# Mutating an antibody Fv against a FeoA-like domain

The target is the ferrous iron transporter FeoA-like domain-containing protein from Anaerocolumna.

Target sequence: MSLALAGIGETRVIVDFTGKDEIKRHLQDMGFVKGESVKLLSENESGLILLVKGVRVAINKGLASKIMVA

Starting Fv, numbered sequentially along each chain: VH: QVQLVQSGGGVVQPRRSLRLSCAASGFTFSEYEMHWVRQAPGKGLEWVAVIRYDESKKYYADSVKGRFTVSRDNSKNTLYLQMNSLRAEDTSVYYCARFQLYIDLDGYYSLRADTWGQGTLVTVSS VL: QPVLTQPPSASGSPGQRVTISCSGSSSNIGRNSVNWYQQLPGTAPKLLIYSNNKRASGVPDRFSGSKSGTSASLAISGLQSEDEAVYYCAALEGEGGAYVVFGGGTKLTVL

The two are predicted to dock like this:
Amino acid sequence: MSLALAGIGETRVIVDFTGKDEIKRHLQDMGFVKGESVKLLSENESGLILLVKGVRVAINKGLASKIMVA
Amino acid sequence: QVQLVQSGGGVVQPRRSLRLSCAASGFTFSEYEMHWVRQAPGKGLEWVAVIRYDESKKYYADSVKGRFTVSRDNSKNTLYLQMNSLRAEDTSVYYCARFQLYIDLDGYYSLRADTWGQGTLVTVSS
Amino acid sequence: QPVLTQPPSASGSPGQRVTISCSGSSSNIGRNSVNWYQQLPGTAPKLLIYSNNKRASGVPDRFSGSKSGTSASLAISGLQSEDEAVYYCAALEGEGGAYVVFGGGTKLTVL
């Protein structure tokens, strides 16, 4: 399912990215790769707030919709 | 309300030690990486150190490596900077800051210091 | 020495436009977004611009930012006396966001 649809407090695992290859490469450079765990902490007007590898990351909601999780 | 309240500064002789504290409130401290940034009188900002949420990763500026230790106590929502072997050039206002990593629509990263402590003056003077 | 290069000072009269440059390298500005901080006299820095060109909450639209290659610019239009401050650019250094590098700061004087 899309990361943008995950519930607050849920931990999911990245399984795919359906966006442009250049953007996928930028995400991979920060460790947003298949198999990585992501916890959804909150949501606001700026996007989704995630915990990944112990780092709090704010991500654009449109970009989050292209990150597939299980 | 998100706050960082600092303490522990003062005047100290060279080669002595000092510990700075930064108490956090209004957010889930255990989920943030925390940074120290300093500013010498009349000078610019200098990044000093970062600690991940669980102390798994710590990084230091070359100017303080081996002398300063960043730490945190997540049960007390407190960030620390242990400063050993202090030198005159360590004289600065020290800020703790909450940084947050952002990823925009085109996948570019920015690391934002959205909350700063009030600053703590450390003067190293003989 | 600061990793990012800024002019040490800038000035303008009320109502004018001023720009502040920030020069970096491929390992910082070239691959990562630029933030700008405003530091009013006697206060902690405050986030002004993030993600190269987006204004932080409460920042008037007369502040704008841009990035091209390994350089960035902060523009302030309609200059006001309360804009007198030191402005810092900052960016992640390297891959993985290990640490932040700052510019040396630009002291803006409103004449």

Every structure and every effect on binding described here comes from computation, not from experiment.

## Trial 1: heavy-chain Tyr32→Leu/Leu101→Gln

Per the model, Tyr32→Leu/Leu101→Gln probably lowers affinity sharply, and the parent stays. In the parent, Tyr32 of CDR-H1 hydrogen-bonds to target Arg56, while Leu101 of CDR-H3 rests against target Met30, Val55 and Val57. Leucine cannot make that hydrogen bond, and glutamine brings a polar amide to a nonpolar patch. Either could be costly, but the variant has no reliable pose to inspect.

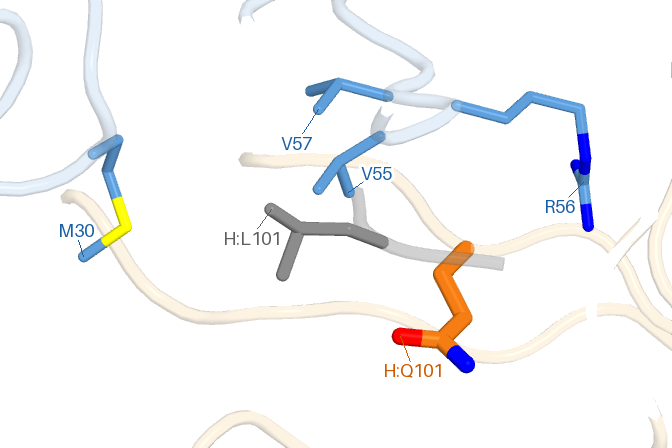
Heavy-chain Leu101→Gln, old side chain in gray and new in orange, with target Met30, Val55, Arg56 and Val57 in blue. Only one of the repeated predictions is pictured each time, with dashes for its possible hydrogen bonds; the text counts only contacts that most of the models share.

## Trial 2: heavy-chain Asp104→Glu/Gly107→Pro

Taken as a pair, Asp104→Glu/Gly107→Pro is predicted to disfavor binding strongly and is dropped. Both positions lie in CDR-H3, where Asp104 grazes target Asn60 and Leu63, and Gly107 skims the helical target residues Ile23, His26 and Leu63. The variant cannot be placed with confidence. Proline may deny the loop a conformation that glycine allows, although the longer glutamate could also contribute.

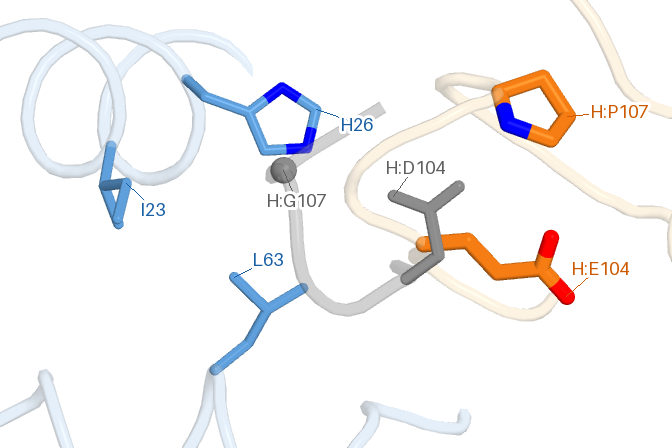
Heavy-chain Asp104→Glu/Gly107→Pro near target Ile23, His26 and Leu63.

## Trial 3: heavy-chain Leu105→Ile/light-chain Gly97→Phe

Once these mutations are made, the Fv is predicted to bind more tightly, and the variant becomes the parent. Heavy-chain Leu105 lies against target Asn60, Gly62 and Leu63, whereas isoleucine here keeps only Asn60. In CDR-L3, Gly97 has no lasting contact, but phenylalanine reaches target Met30 and Val55. Covering these nonpolar side chains is a plausible source of the gain, though this trial does not separate the mutations.

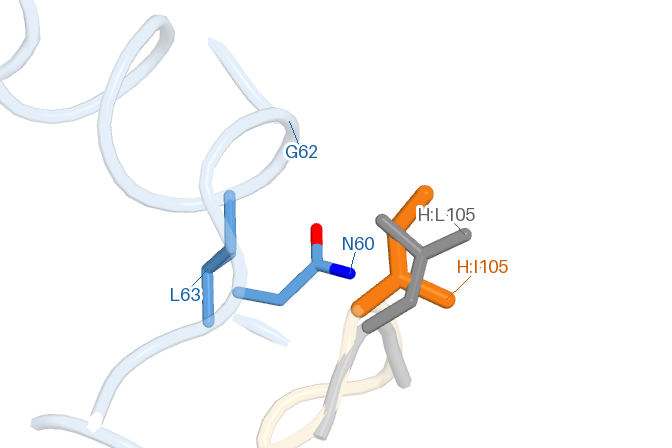
Heavy-chain Leu105→Ile beside target Asn60, Gly62 and Leu63.

## Trial 4: heavy-chain Leu101→Asn/Ile105→Leu/light-chain Glu95→Asp

Following these mutations, the modelled complex shows impaired binding, so the parent is retained. Heavy-chain Asn101 preserves the backbone pairing with target Ala58 and touches target Val55 as well as Val57. Heavy-chain Leu105 regains target Gly62 and Leu63, and light-chain Asp95, like the glutamate, only brushes target Asp29. Heavy-chain Tyr53 loses target Leu51. Added contacts need not help: an amide set against valines may give up water without finding a polar partner.

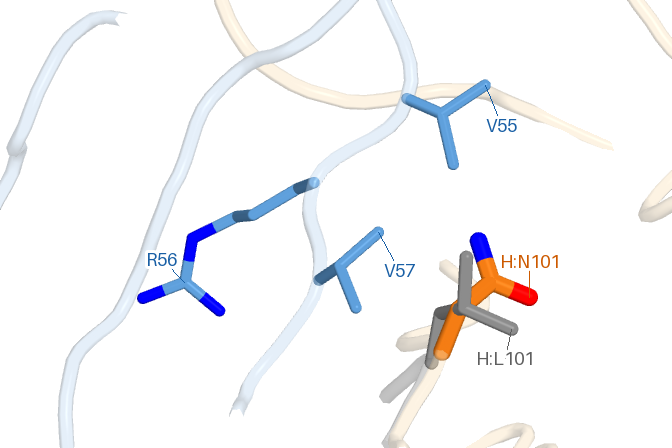
Heavy-chain Leu101→Asn beside target Val55, Arg56 and Val57.

## Trial 5: heavy-chain Glu31→Pro/Tyr53→Asp/Gly107→Ser

Here Glu31→Pro/Tyr53→Asp/Gly107→Ser lowers predicted binding and is not kept. Pro31 in CDR-H1 retains a backbone hydrogen bond to target Arg56, and Ser107 gains one to target His26. In CDR-H2, Asp53 trades the tyrosine's contact with target Leu51 for a salt bridge to Arg56. Among other shifts, light-chain Phe97 leaves target Met30. The new polar interactions may not repay the lost nonpolar cover.

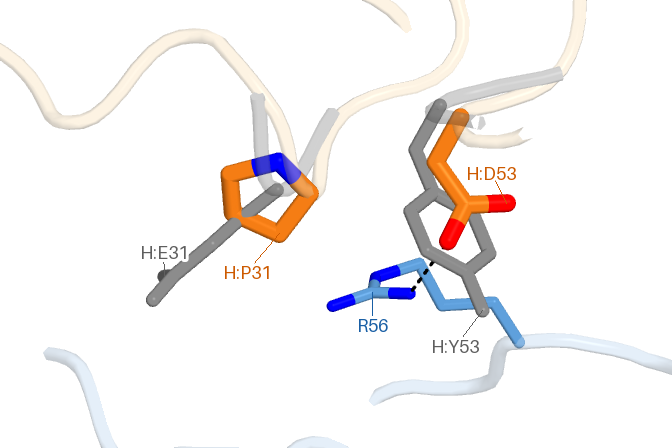
Heavy-chain Tyr53→Asp/Glu31→Pro near target Arg56, with the old binder overlaid on the new pose.

## Trial 6: heavy-chain Arg52→Ser/Tyr102→Trp/Gly107→Arg

Per the model, Arg52→Ser/Tyr102→Trp/Gly107→Arg probably causes a large loss of affinity, and the parent stands. Before mutation, Arg52 lightly touches target Val55, Tyr102 covers target Ala58, and Gly107 lies near target Ile23, His26 and Leu63. Tryptophan and arginine add bulk to CDR-H3 and could crowd the interface, but without a dependable pose the cause remains open.

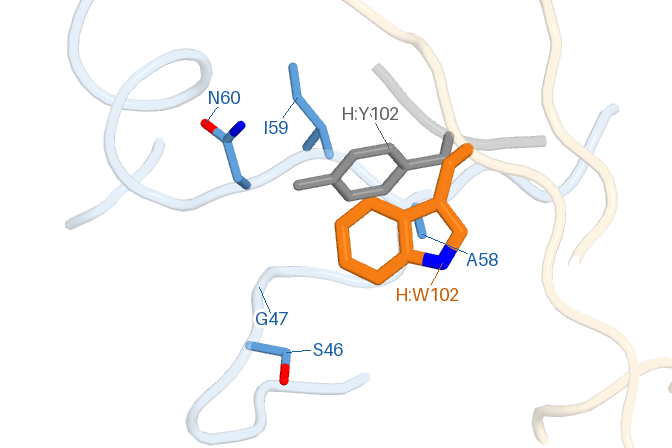
Heavy-chain Tyr102→Trp with target Ser46, Gly47, Ala58, Ile59 and Asn60.

## Trial 7: heavy-chain Tyr109→Phe

Taken on its own, Tyr109→Phe appears to favor binding in the model and is carried forward. In the parent, this CDR-H3 tyrosine contacts target Met30. Phenylalanine also reaches target Leu27 and Phe32, while light-chain Phe97 picks up target Lys53. Removing the hydroxyl probably lets the ring settle into a hydrophobic patch without burying a polar group.

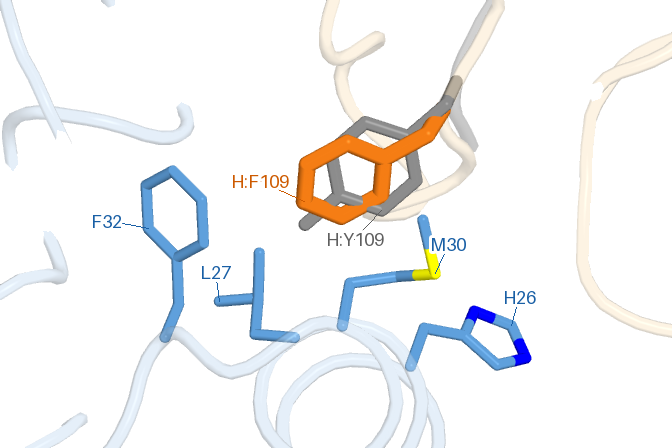
Heavy-chain Tyr109→Phe among target His26, Leu27, Met30 and Phe32.

## Trial 8: light-chain Phe97→Ser

With Phe97→Ser in place, the Fv is expected to bind more loosely, so phenylalanine stays. Its ring spans target Met30, Lys53 and Val55, whereas serine makes no persistent contact. Light-chain Glu95 also ends up near the like-charged target Asp29, and heavy-chain Tyr53 gains target Gly54. This single change supports the inference that the ring contributes to the gain in trial 3.

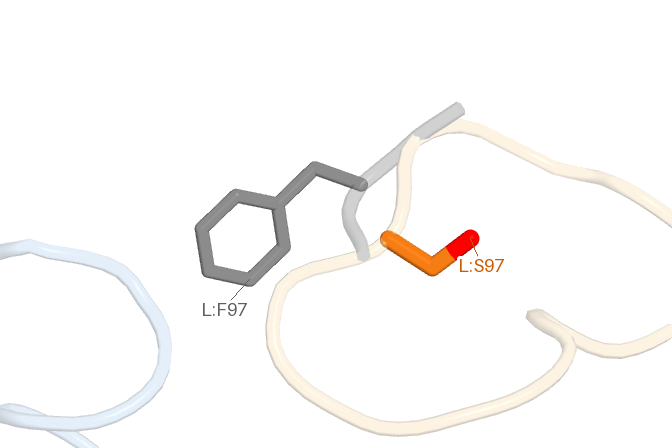
Light-chain Phe97→Ser, with the old binder overlaid on the new pose and no target residue near enough to draw.

## Trial 9: heavy-chain Arg52→Thr

Following Arg52→Thr, the complex shows essentially unchanged predicted binding, and the parent is kept. Arginine in CDR-H2 leans on target Val55, while threonine only grazes target Gly54 and Val55. Neither the positive charge nor that contact seems to matter much.

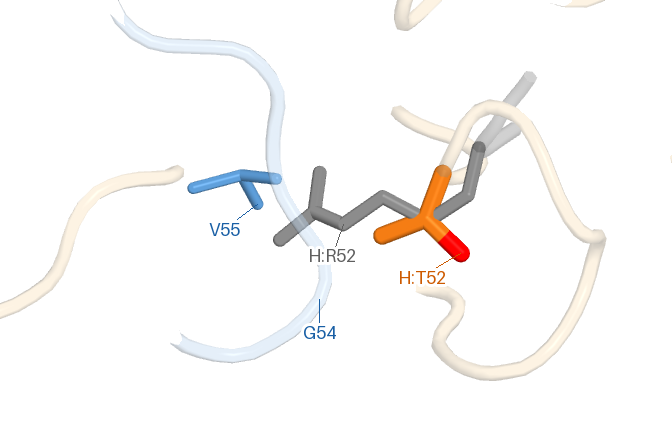
Heavy-chain Arg52→Thr beside target Gly54 and Val55.

## Trial 10: heavy-chain Glu31→Lys/Tyr53→Ile

Here Glu31→Lys/Tyr53→Ile keeps computed binding about steady and does not replace the parent. Position 31 makes only glancing contact with target Arg56 with either charge, which may explain why the reversal is tolerated. Ile53 gives up the tyrosine's contact with target Leu51, suggesting that this contact is dispensable in this parent.

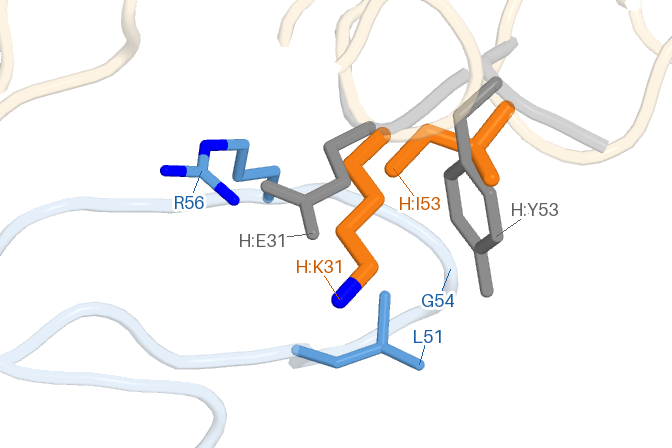
Heavy-chain Tyr53→Ile/Glu31→Lys with target Leu51, Gly54 and Arg56.

## Trial 11: heavy-chain Tyr53→Phe/Tyr102→Leu/light-chain Glu95→Gly

Per the model, this combination probably boosts affinity, and it becomes the parent. Heavy-chain Phe53 keeps target Leu51 and adds target Arg56, while heavy-chain Leu102 covers target Ala58 as tyrosine does. Light-chain Gly95 removes a carboxylate from the vicinity of target Asp29, whose backbone now accepts a hydrogen bond from light-chain Arg31. Around target Arg56, heavy-chain Glu31 moves in as heavy-chain Tyr32 and Gln100 lose their hold. Reduced repulsion and better packing are both plausible, and no one mutation can be credited.

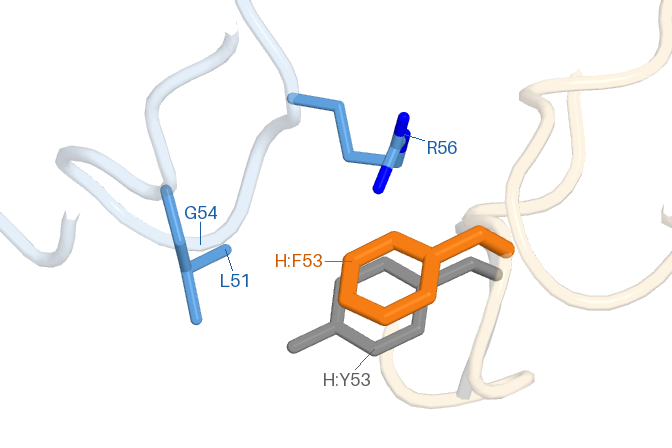
Heavy-chain Tyr53→Phe with target Leu51, Gly54 and Arg56.

## Trial 12: heavy-chain Glu31→Tyr/Phe109→Met/light-chain Arg31→Tyr

Taken together, these mutations appear to disfavor binding in the model and are discarded. Heavy-chain Tyr31 keeps the packing and backbone hydrogen bond with target Arg56 but cannot form the glutamate's salt bridge. Heavy-chain Met109 holds target Met30 and exchanges target Phe32 for Val57. In CDR-L1, Tyr31 preserves the bond to the backbone of target Asp29 and also lies against Asp29 and Met30. Such gains may not offset losing the salt bridge, the aromatic pairing and the backbone bond from heavy-chain Asp106 to target His26.

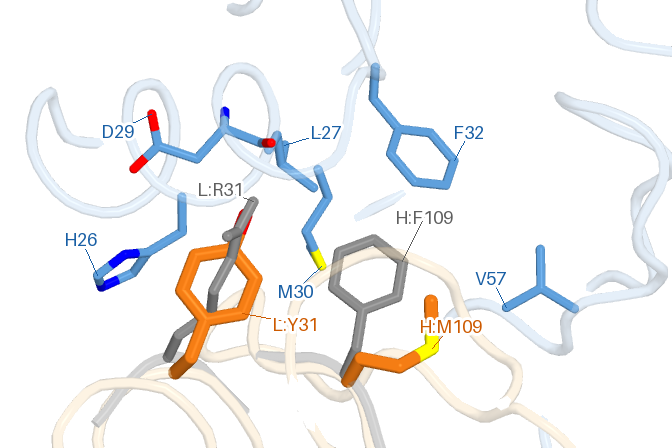
Heavy-chain Phe109→Met/light-chain Arg31→Tyr with target His26, Leu27, Asp29, Met30, Phe32 and Val57.

## Trial 13: heavy-chain Glu33→Ala/Gln100→Glu/light-chain Asn32→Tyr

Once these mutations are introduced, the Fv is predicted to bind more loosely, and the parent remains. Heavy-chain position 33 has no stable target contact in either form. Heavy-chain Glu100 keeps the glutamine's hydrogen bond to target Ser46 and adds a salt bridge to target Arg56, and light-chain Tyr32 presses on target Met30, which asparagine only skims. However, heavy-chain Glu31 and Phe53 no longer nestle against Arg56, and light-chain Arg31 releases target Asp29. The new interactions may displace more useful ones.

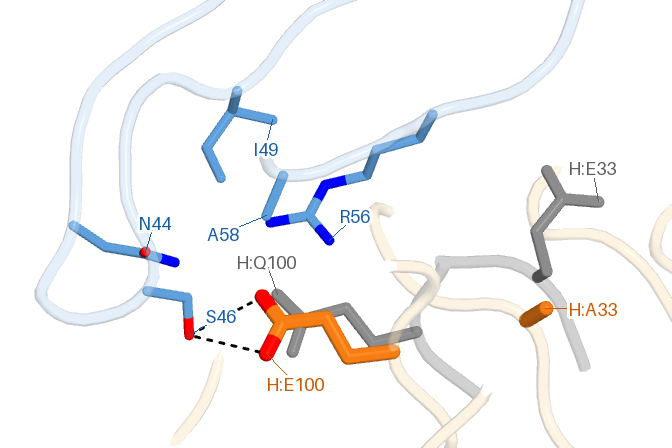
Heavy-chain Gln100→Glu/Glu33→Ala with target Asn44, Ser46, Ile49, Arg56 and Ala58.

## Trial 14: heavy-chain Gln100→Pro/Gly107→Ala/light-chain Gly94→Gln

Following these mutations, the modelled complex shows severely impaired binding, and none is kept. Heavy-chain Pro100 loses the hydrogen bond to target Ser46, and light-chain Gln94 lacks even the glycine's slight contact with target Met30. Heavy-chain Ala107 presses on target His26 and Leu27, which glycine merely brushes. Meanwhile heavy-chain Ile103 loses target Leu63, and light-chain Phe97 loses Met30. The added methyl or the rigid proline may unseat CDR-H3.

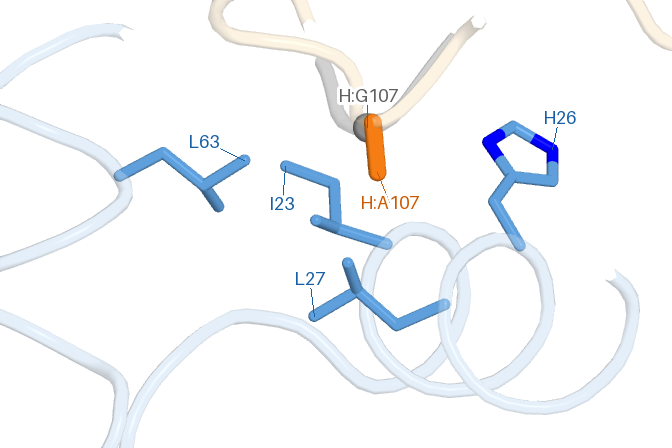
Heavy-chain Gly107→Ala among target Ile23, His26, Leu27 and Leu63.

## Trial 15: heavy-chain Phe53→Trp/Asp104→Asn/light-chain Arg31→Val

Here the three mutations lower predicted binding, leaving the parent in place. Heavy-chain Trp53 retains target Leu51 and Arg56 and adds a hydrogen bond to the backbone of target Gly54. Heavy-chain Asn104 stays as peripheral as the aspartate. Light-chain Val31 cannot replace the arginine's bond to target Asp29, and heavy-chain Ile105 and Asp106 lose their links to target Leu63 and His26, respectively. These losses along the helices may outweigh the tryptophan's new bond.

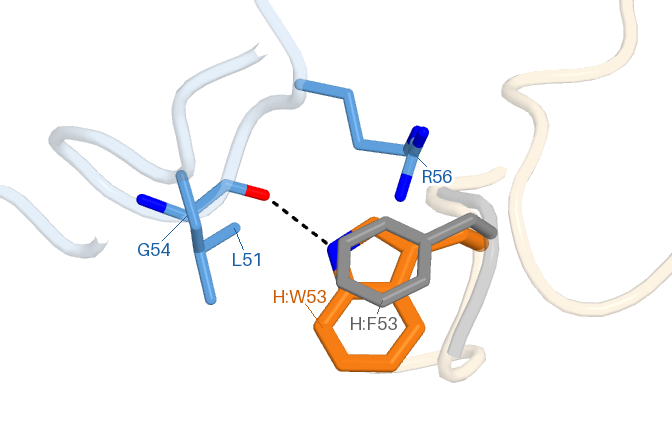
Heavy-chain Phe53→Trp with target Leu51, Gly54 and Arg56.

## Trial 16: heavy-chain Glu33→Ala/Gln100→Glu

Per the model, Glu33→Ala/Gln100→Glu probably lowers affinity and is set aside. The pair is thus unfavorable even without the light-chain mutation of trial 13. Ala33 again has no regular target contact, and Glu100 still bonds to target Ser46, this time without a salt bridge. Heavy-chain Tyr32 replaces Glu31 in packing against target Arg56. These small shifts do not clearly explain the loss.

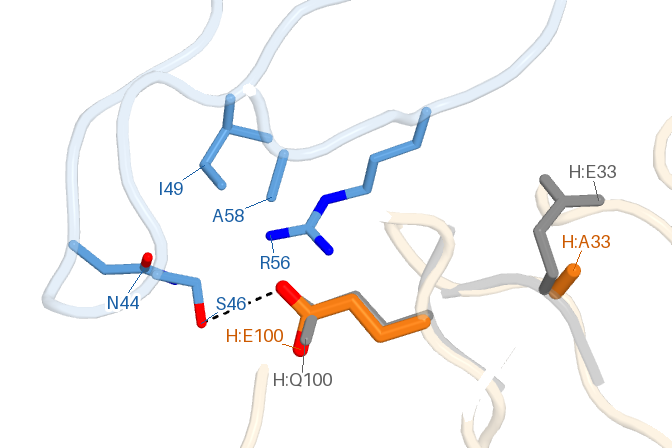
Heavy-chain Gln100→Glu/Glu33→Ala near target Asn44, Ser46, Ile49, Arg56 and Ala58.

## Trial 17: heavy-chain Leu101→Thr

Taken on its own, Leu101→Thr is computed to disfavor binding, so leucine stays. Both residues touch target Val57 and pair with the backbone of target Ala58, so the contacts alone do not explain the result. A smaller, more polar side chain probably suits this nonpolar strand surface less well, a reading consistent with the glutamine and asparagine variants.

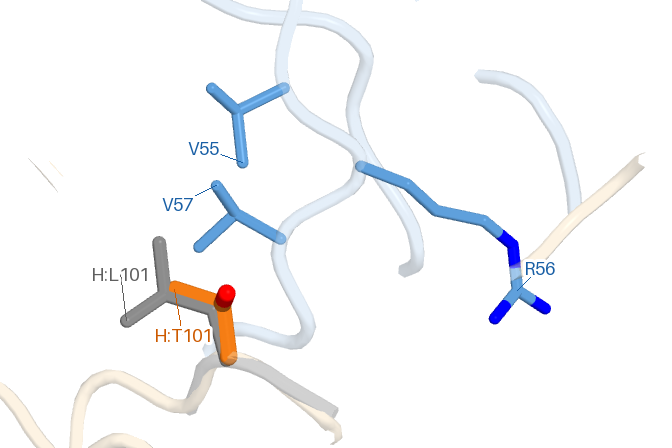
Heavy-chain Leu101→Thr beside target Val55, Arg56 and Val57.

## Trial 18: heavy-chain Glu33→Gln/Asp106→Phe/Gly107→Glu

With Glu33→Gln/Asp106→Phe/Gly107→Glu in place, the Fv is expected to bind far more loosely, and the parent is retained. In the parent, Glu33 has no lasting target contact, Asp106 bonds through its backbone to target His26, and Gly107 skims target Ile23, His26, Leu27 and Leu63. No trustworthy pose emerges for the variant. Glutamate would put bulk and charge into a largely nonpolar space, though the neighboring phenylalanine may also disturb the loop.

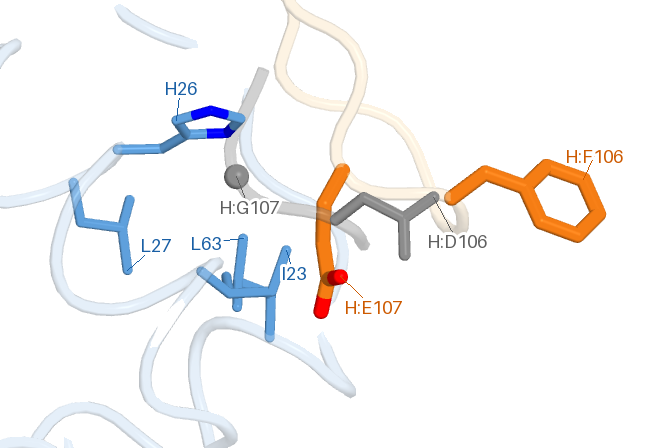
Heavy-chain Gly107→Glu/Asp106→Phe with target Ile23, His26, Leu27 and Leu63.

## The final design

The best design is the variant from trial 11, carrying heavy-chain Tyr53→Phe/Tyr102→Leu/Leu105→Ile/Tyr109→Phe and light-chain Glu95→Gly/Gly97→Phe. It is predicted to bind far better than the starting Fv, with a confidently modelled interface.

Final sequence: VH: QVQLVQSGGGVVQPRRSLRLSCAASGFTFSEYEMHWVRQAPGKGLEWVAVIRFDESKKYYADSVKGRFTVSRDNSKNTLYLQMNSLRAEDTSVYYCARFQLLIDIDGYFSLRADTWGQGTLVTVSS VL: QPVLTQPPSASGSPGQRVTISCSGSSSNIGRNSVNWYQQLPGTAPKLLIYSNNKRASGVPDRFSGSKSGTSASLAISGLQSEDEAVYYCAALEGGGFAYVVFGGGTKLTVL

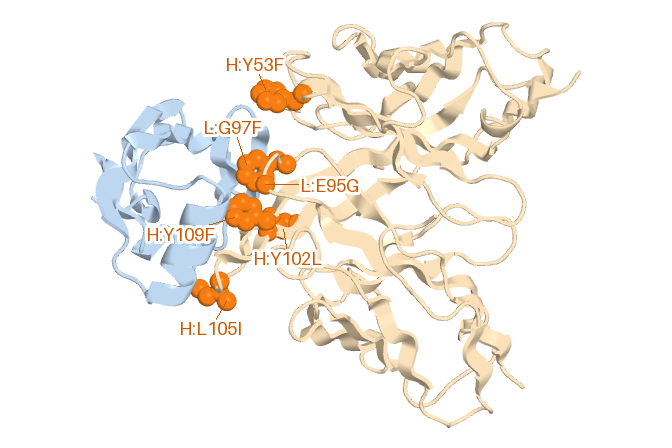
The whole final complex, with the target in pale blue, the binder in pale orange and side chains that differ from the start as orange spheres.

## What this target wants from a binder

The predictions favor a CDR-H3 that pairs with the target's backbone and covers the adjoining nonpolar surface. Heavy-chain Leu101 and Ile103 make the backbone bonds to target Ala58 and Asn60. Ile103 also contacts target Phe32, Val57, Ile59 and Leu63, flanked by heavy-chain Leu102 on Ala58 and Ile105 on Asn60, Gly62 and Leu63. Single mutations give the clearest preferences: leucine over threonine at heavy-chain 101, phenylalanine over tyrosine at heavy-chain 109, and phenylalanine over serine at light-chain 97. Both rings meet target Met30.

Around this core, the favored design sets heavy-chain Glu31 and Phe53 against target Arg56. Hydrogen bonds join heavy-chain Gln100 and Arg112 to target Ser46, heavy-chain Asp106 and Tyr108 to target His26, and light-chain Arg31 to the backbone of target Asp29. Heavy-chain position 52 appears tolerant, at least of threonine.

The predictions argue against polar side chains at heavy-chain 101 and, more tentatively, an acidic light-chain residue near target Asp29. They also favor keeping heavy-chain Gly107, since every variant replacing it fares worse, although each carries other mutations. An added salt bridge or hydrogen bond offers no assured gain when existing contacts are lost along with it.